Nanobody variants against excinuclease ABC subunit C

Target, excinuclease ABC subunit C from Flavobacteriales (possibly a single domain): MCYCYILYSKSLNKYYIGHSCENLQERLRRHLSAHNGFTSKVKDWIIVYTEKFCSKAQAYKREREIKAWKSKLKIQKLISEKNRIEHPDL

Starting nanobody (VHH): QVQLQESGGGLVQPGGSLRLSCAASGRILGPITSSWFRQAPGKEREFVATALLNDEEAFYADSVQGRFTVSRDNAKNTVYLQMNSLKPEDTAVYYCAIFALLPGGPLELYWGQGTQVTVSS

In silico complex, binder last:
Amino acid sequence: MCYCYILYSKSLNKYYIGHSCENLQERLRRHLSAHNGFTSKVKDWIIVYTEKFCSKAQAYKREREIKAWKSKLKIQKLISEKNRIEHPDL
Amino acid sequence: QVQLQESGGGLVQPGGSLRLSCAASGRILGPITSSWFRQAPGKEREFVATALLNDEEAFYADSVQGRFTVSRDNAKNTVYLQMNSLKPEDTAVYYCAIFALLPGGPLELYWGQGTQVTVSS
């Protein structure tokens, strides 16, 4: 089982997109302990979105798709639509 | 405005159990992710558990896997952390966090104030 996942940091008000074929808590632990890279800047990352895939290639393709949007609003819309609301006008 | 209130902490002997609650006041359309973190004195805050409501999945830190369970009560707008087989190293202040969709569409992350859990013989 592989995932495309999104983390959110409130202190940065930013999203991070990644993929993993290992359990997500171990992947998150690595992000929080990293000394290099984007996620090493803060320690308040939380998981806000996952998508499951049968293969690493599919998860990586999805990660690249979402990263290519370069749009916080599109990421927010993706997260909102996956968690569909009973009251769209509210 | 939304506020989170944790409850259910306290003093318990090793091997005992506690259930923490995290209740949201105010209007949310739905929690997306419910997370628990903990911080012991002199240590960095660490991840404990996350529940992804839409996928009905949960992820746990290795140190609590098999002992802790996240759940929710939709009728009460409340998230729980059931903690079994408690050990002295589980002693910490436990915080809940909810990433939620609000009326009108914004996504927002809320943190609770924390509840003390003490495991001692």

The starting site centred on a target strand carrying Ile46, Ile47 and Val48, with Tyr8 and Lys10 nearby. One helical flank supplied Leu24, Gln25 and Leu28, and another Gln76, Ile79, Lys82 and Asn83. All three nanobody CDRs and part of the framework made contact. Numbering runs sequentially along each chain, without an antibody scheme.

Nothing here was measured: every structure and binding outcome is a computed prediction. Substitutions always refer to the binder, and each variant was built on and compared with the incumbent, the best design up to that point.

1. I32L+T50L+N54L+L107R gave a large predicted loss and was dropped. No credible pose emerged. Binder Ile32 and Leu107 had both rested against target Ile79, and binder Asn54 had hydrogen-bonded to the backbone of target Lys82. Arginine may have suited the greasy Ile79 surface poorly, but no substitution was isolated.

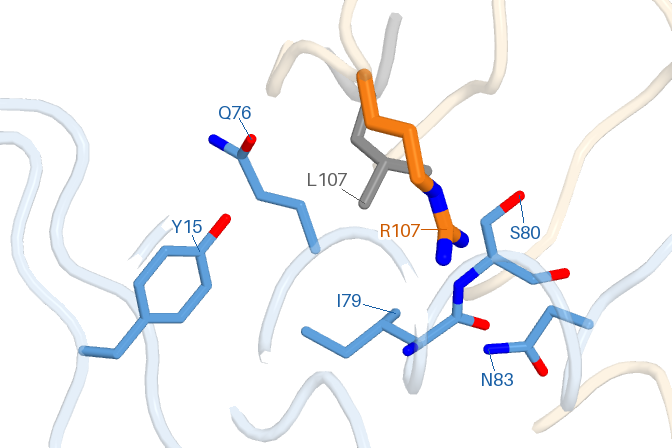
L107R near target Gln76, Ile79 and Ser80, with the old side chain gray, the new one orange and target residues blue. Only one of the repeated predictions is pictured each time, with dashes for its possible hydrogen bonds; a bond that most other predictions lack is treated as absent in the text.

2. E108D strengthened the modelled interaction and became the incumbent. Binder Glu108 in CDR3 had lacked a steady partner, whereas Asp108 formed a salt bridge with target Lys10. The shorter side chain presumably placed the same charge better. The pose also shifted: binder Thr33, Phe47 and Leu52 gained contact with target Ile46, Leu32 and Val48, respectively, while binder Asn54 lost its hydrogen bond to the target Lys82 backbone.

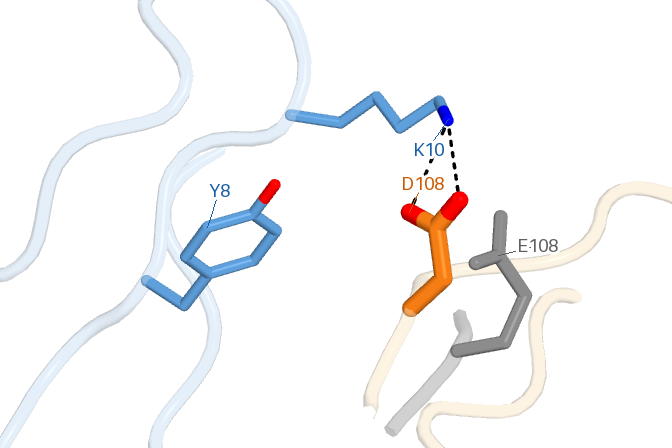
E108D beside target Tyr8 and Lys10.

3. L107I was predicted to be damaging and was not kept. Isoleucine met target Gln76 and Ile79 just as leucine had, so the local contacts did not explain the loss. Farther off, binder Thr33 lost target Ile46 and binder Leu52 lost target Val48, although binder Leu29 reached target Ile85. Branching closer to the backbone may have altered how the nanobody sat.

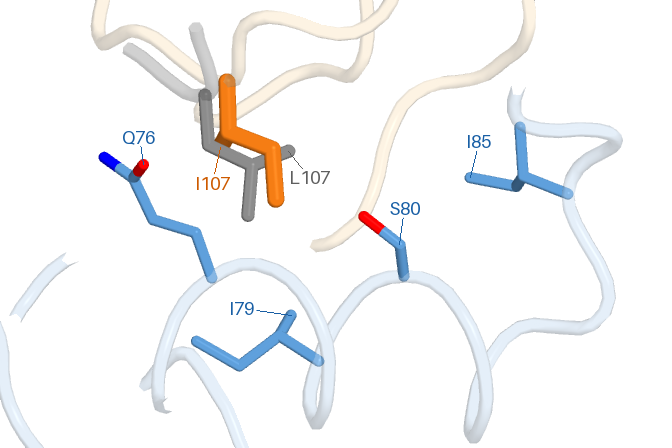
L107I with target Gln76, Ile79, Ser80 and Ile85.

4. With R27K+T33F+L107V the modelled interaction became much weaker, and the incumbent stood. The binder could not be placed reliably. Its Thr33 had touched target Ile46 and hydrogen-bonded to the Ile47 backbone, a spot where phenylalanine would add bulk and offer no hydroxyl. Valine at 107 also shared the early branching of the isoleucine just tried.

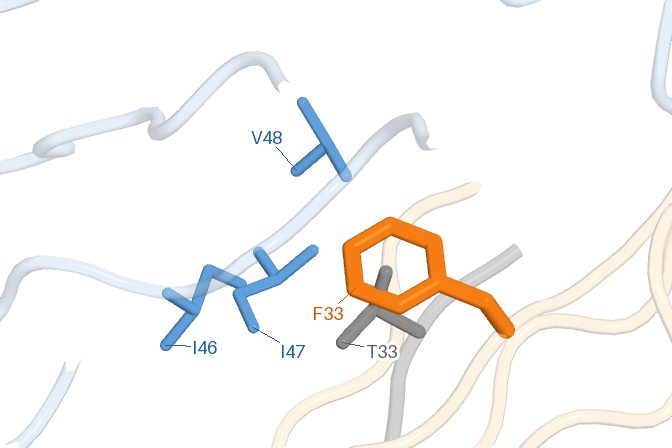
T33F beside target Ile46, Ile47 and Val48.

5. I32S+L101V+D108Y brought a large predicted loss and was discarded. No dependable complex was obtained. Binder Ile32 had covered target Ile79 and Asn83, and binder Leu101 had met target Ile85. Both became smaller while the charge facing target Lys10 disappeared, and any of these changes could have contributed.

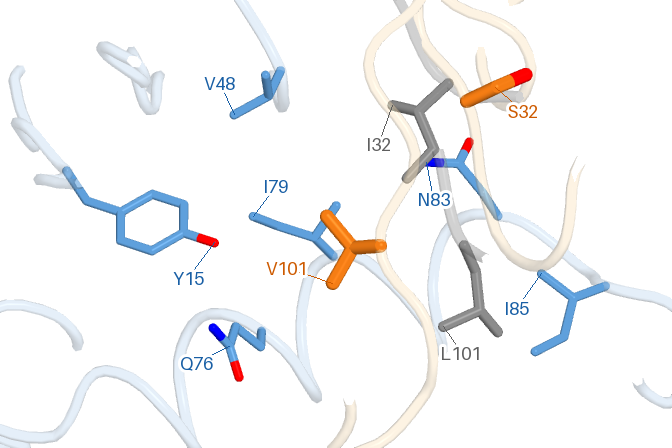
L101V and I32S among target Val48, Ile79, Asn83 and Ile85.

6. L29H+G30S+F59S+D108H was predicted to be severely damaging and was rejected. Without a trustworthy pose, only the old contacts offered clues. Binder Phe59 in CDR2 had spanned target Leu24, Gln25, Leu28 and Ile47, a largely nonpolar patch too broad for serine to cover. Histidine at 108 also removed the acid paired with target Lys10.

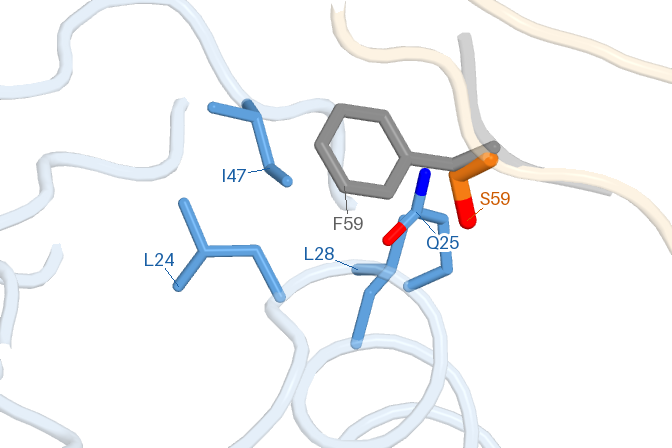
F59S facing target Leu24, Gln25, Leu28 and Ile47.

7. G30N+L52R+L101G+L107D was predicted to be tolerated, with no clear gain, so the incumbent remained. In a shifted pose, binder Asp107 hydrogen-bonded to target Tyr15 and Gln76 and formed a salt bridge with Lys72. Binder Arg52 left target Ile47 and Val48 to bond with the backbone of Ile79 and Glu81. These polar links may have offset the loss of binder Leu101's contact with target Ile85 and binder Thr33's hydrogen bond to target Ile47.

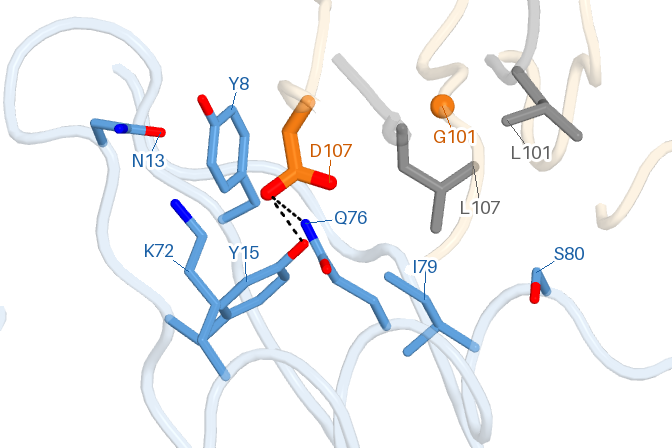
L107D and L101G with target Tyr8, Tyr15, Lys72, Gln76, Ile79 and Ser80.

8. G26S+F99Q+L107F+D108N weakened the modelled interaction greatly and was set aside. No convincing arrangement was found. Binder Phe99 in CDR3 had nestled among target Tyr8, Tyr15, Ile46, Val48 and Ile79, a hydrophobic cluster that glutamine would probably fill poorly. The variant also enlarged binder residue 107 and neutralized the partner of target Lys10.

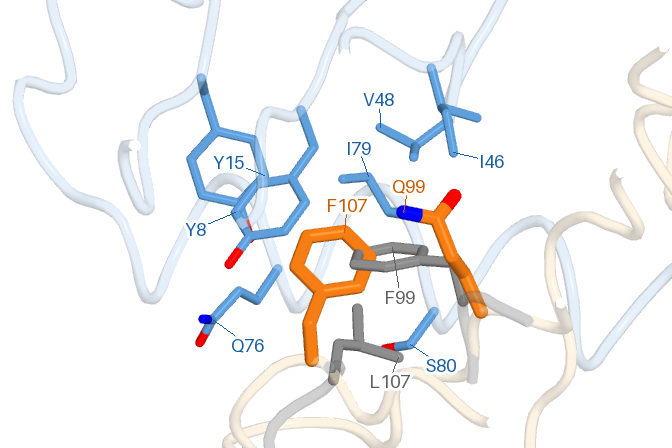
L107F and F99Q near target Tyr8, Tyr15, Ile46, Val48, Gln76 and Ile79.

9. L53R+E57L+G105R gave a predicted gain and took over as the incumbent. Binder Arg53 lay against target Asn83, where leucine had made no steady contact. Binder Leu57 only grazed target Leu24 and Thr50, and binder Arg105 found no lasting partner. The backbone of binder Leu107 gained a hydrogen bond to target Gln76, but binder Asn54 lost target Asn83 and binder Asp55 lost its salt bridge to target Lys82. This mixed exchange did not reveal which substitution helped.

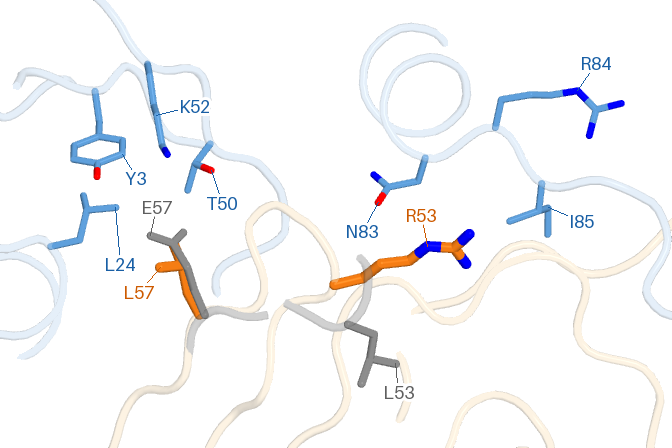
E57L and L53R with target Tyr3, Leu24, Thr50, Lys52 and Asn83.

10. A large predicted loss followed L57M+F59P+F99L, which was not retained. Binder Met57 made fuller contact with target Tyr3, Leu24 and Thr50. However, binder Pro59 no longer reached target Leu24 or Leu28, and binder Leu99 kept target Val48 while losing Tyr8 and Ile46. Removing both aromatic rings probably cost more than methionine supplied.

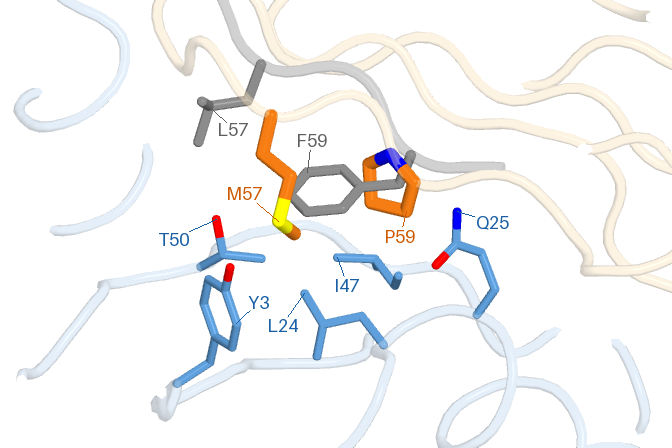
F59P and L57M near target Tyr3, Leu24, Gln25, Ile47 and Thr50, with the old binder laid onto the new pose.

11. L29R+T33K+A58S was predicted to be highly damaging, leaving the incumbent in place. The complex had no reliable geometry. Binder Leu29 had touched target Pro88, and binder Ala58 had only brushed target Gln25. Lysine in place of binder Thr33 would bring a long, charged chain to the hydrophobic Ile46–Val48 stretch of the target, a plausible but unisolated cause.

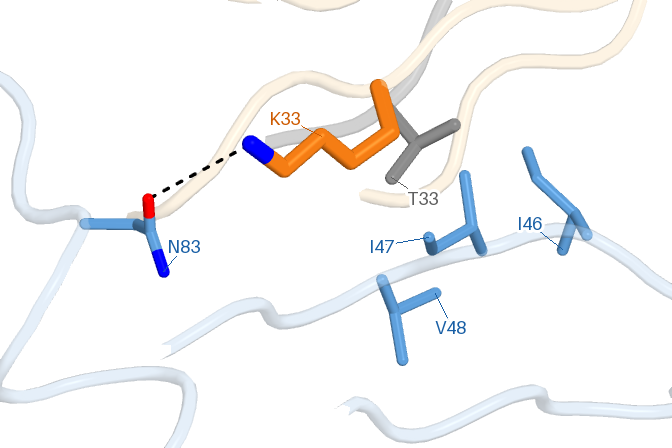
T33K beside target Ile46, Ile47, Val48 and Asn83.

12. Under L57Y+F59K+F99Y+L109I the modelled interaction grew far weaker, and the variant was dropped. No pose could be trusted. Lysine replaced the binder ring covering target Leu24 and Leu28, and isoleucine reshaped the binder side chain against target Lys10 and Ile46. The effect of the added hydroxyl at binder position 99 could not be separated from these changes.

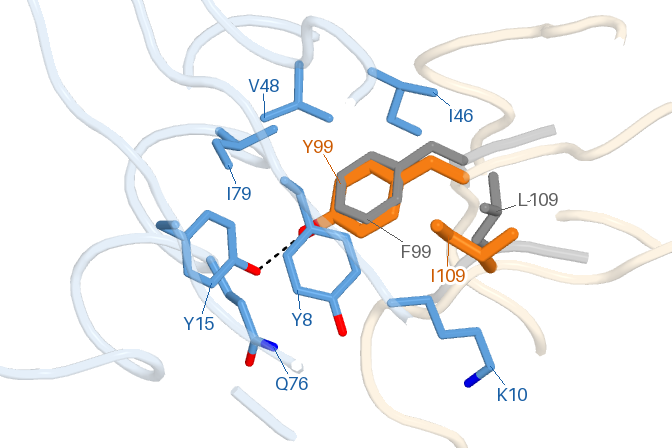
F99Y and L109I among target Tyr8, Lys10, Tyr15, Ile46 and Val48.

13. L29A+R53Y+F59L+F99W produced a large predicted loss and went no further. Each position gave up a target contact: binder Ala29 lost Pro88, Tyr53 lost Asn83, Leu59 lost Leu24, and Trp99 lost Ile46 while reaching Tyr15. Keeping positions 59 and 99 hydrophobic was not enough in this combination, which suggested that shape mattered too.

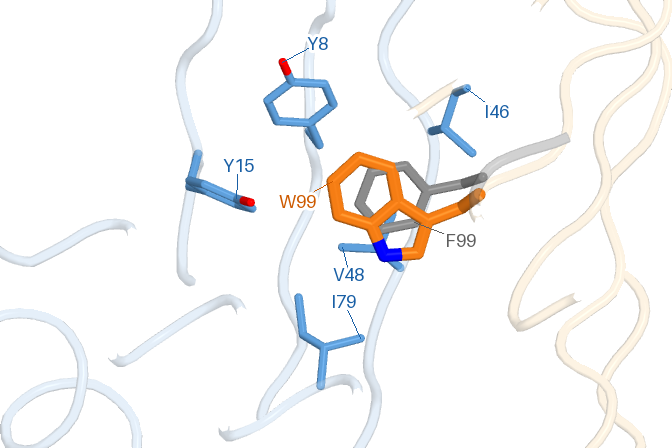
F99W with target Tyr8, Tyr15, Ile46, Val48 and Ile79.

14. N54A+E56G+F99Y left the modelled interaction about unchanged and did not displace the incumbent. Binder Tyr99 preserved the ring's contacts, reached target Ile79 and hydrogen-bonded to target Tyr15. Binder Ala54 gave up asparagine's hydrogen bonds to target Thr50 but lay against Lys82 and Asn83, while binder position 56 stayed unengaged. Binder Asp55 regained target Lys82, and binder Leu107 lost its backbone bond to target Gln76. The gains and losses apparently balanced.

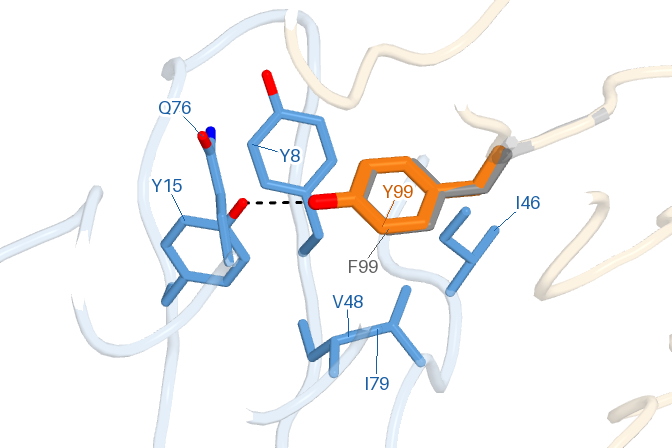
F99Y with target Tyr8, Tyr15, Ile46, Val48 and Ile79.

15. R27K+G30A+I32F+D108N was predicted to be strongly damaging and was rejected. Binder Ile32 in CDR1 had fitted against target Val48, Ile79 and Asn83, but phenylalanine held no steady contact in the shifted pose. Neutral binder Asn108 lost the salt bridge to target Lys10, and binder Thr33 and Phe99 both left target Ile46. Excess bulk at 32 and the missing charge at 108 were both plausible causes.

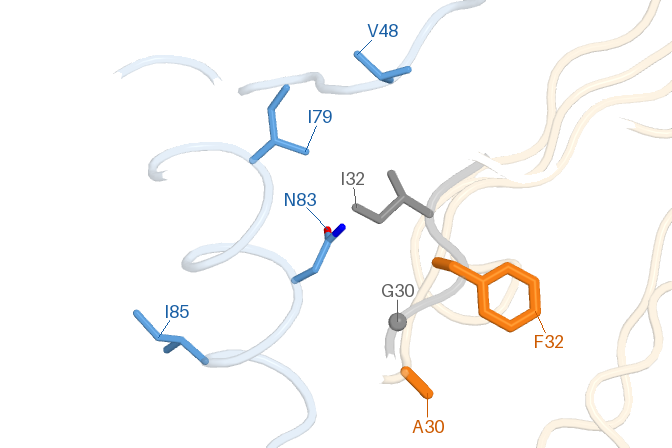
I32F and G30A near target Val48, Ile79, Asn83 and Ile85.

16. G30L+N54G+D55P+L107Q made the modelled interaction weaker and was not adopted. Binder Leu30 reached target Asn83 and Leu90, and binder Gln107 kept contact with target Gln76 and Ile79, hydrogen-bonding to the Gln76 backbone. Binder Gly54 and Pro55, however, lost their predecessors' hydrogen bonds to target Thr50. Since N54A had appeared in a tolerated variant, losing Asp55 as well, or reshaping the CDR2 turn, may have mattered more.

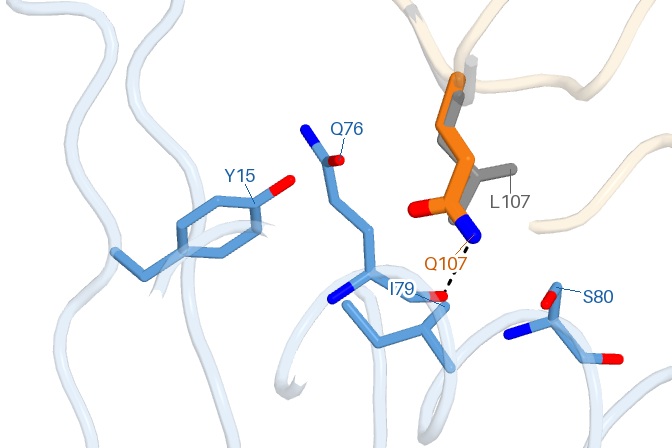
L107Q beside target Tyr15, Gln76, Ile79 and Ser80.

17. S35P+N54A+A58T+F99Y was predicted to be advantageous and became the incumbent. Binder Pro35 set its nonpolar ring against target Ile46, which serine had only skimmed. Binder Tyr99 again hydrogen-bonded to target Tyr15, Ala54 met target Lys82, and Thr58 remained marginal near target Gln25. Binder Phe47 gained target Ile46 and a backbone-to-backbone hydrogen bond with Lys43, while binder Thr33 lost its hold on the strand. Variant 14 shared N54A+F99Y without a gain, so the difference lay in adding S35P+A58T or retaining Glu56. The new contact made proline the likeliest contributor.

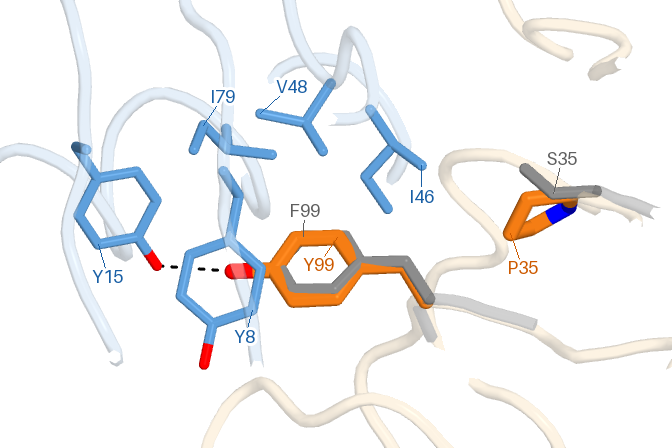
F99Y and S35P with target Tyr8, Tyr15, Ile46, Val48 and Ile79.

Variant 17 was the best design overall, carrying S35P+L53R+N54A+E57L+A58T+F99Y+G105R+E108D. It showed a large predicted gain over the start, although confidence in its modelled interface was only moderate.

Final nanobody: QVQLQESGGGLVQPGGSLRLSCAASGRILGPITSPWFRQAPGKEREFVATALRADELTFYADSVQGRFTVSRDNAKNTVYLQMNSLKPEDTAVYYCAIYALLPGRPLDLYWGQGTQVTVSS

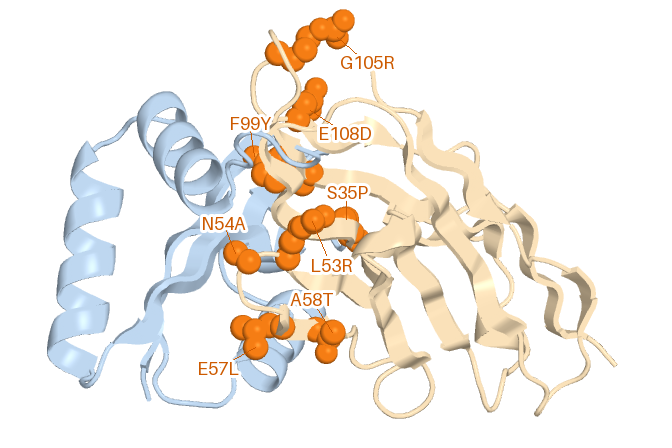
The whole final complex, with the target pale blue, the binder pale orange and side chains that differ from the start shown as orange spheres.

For this target, the predictions favored close-fitting nonpolar cover of the central strand and its helical flanks. That meant binder Phe59 over target Leu24, Leu28 and Ile47, binder Ile32 against target Val48 and Ile79, and binder Pro35, Phe37 and Phe47 around target Ile46. Binder position 99 suited phenylalanine or tyrosine beside target Tyr8 and Val48, with tyrosine also bonding to Tyr15. At binder position 107, leucine was preferred to isoleucine against target Gln76 and Ile79, although aspartate was tolerated in a rearranged interface.

Around that core, the predictions favored acids facing the target's basic residues. Binder Asp108 opposite target Lys10 was the only gain isolated by a single substitution. Binder Asp55 paired with target Lys82 and Thr50, and binder Asp62 with target Arg29.

The changes to avoid were replacing Phe59 or Ile32, putting a bulky or charged residue at 33, using glutamine, leucine or tryptophan at 99, and removing the charge at 108. Each appeared only in combinations with large predicted losses, so its individual cost remained uncertain.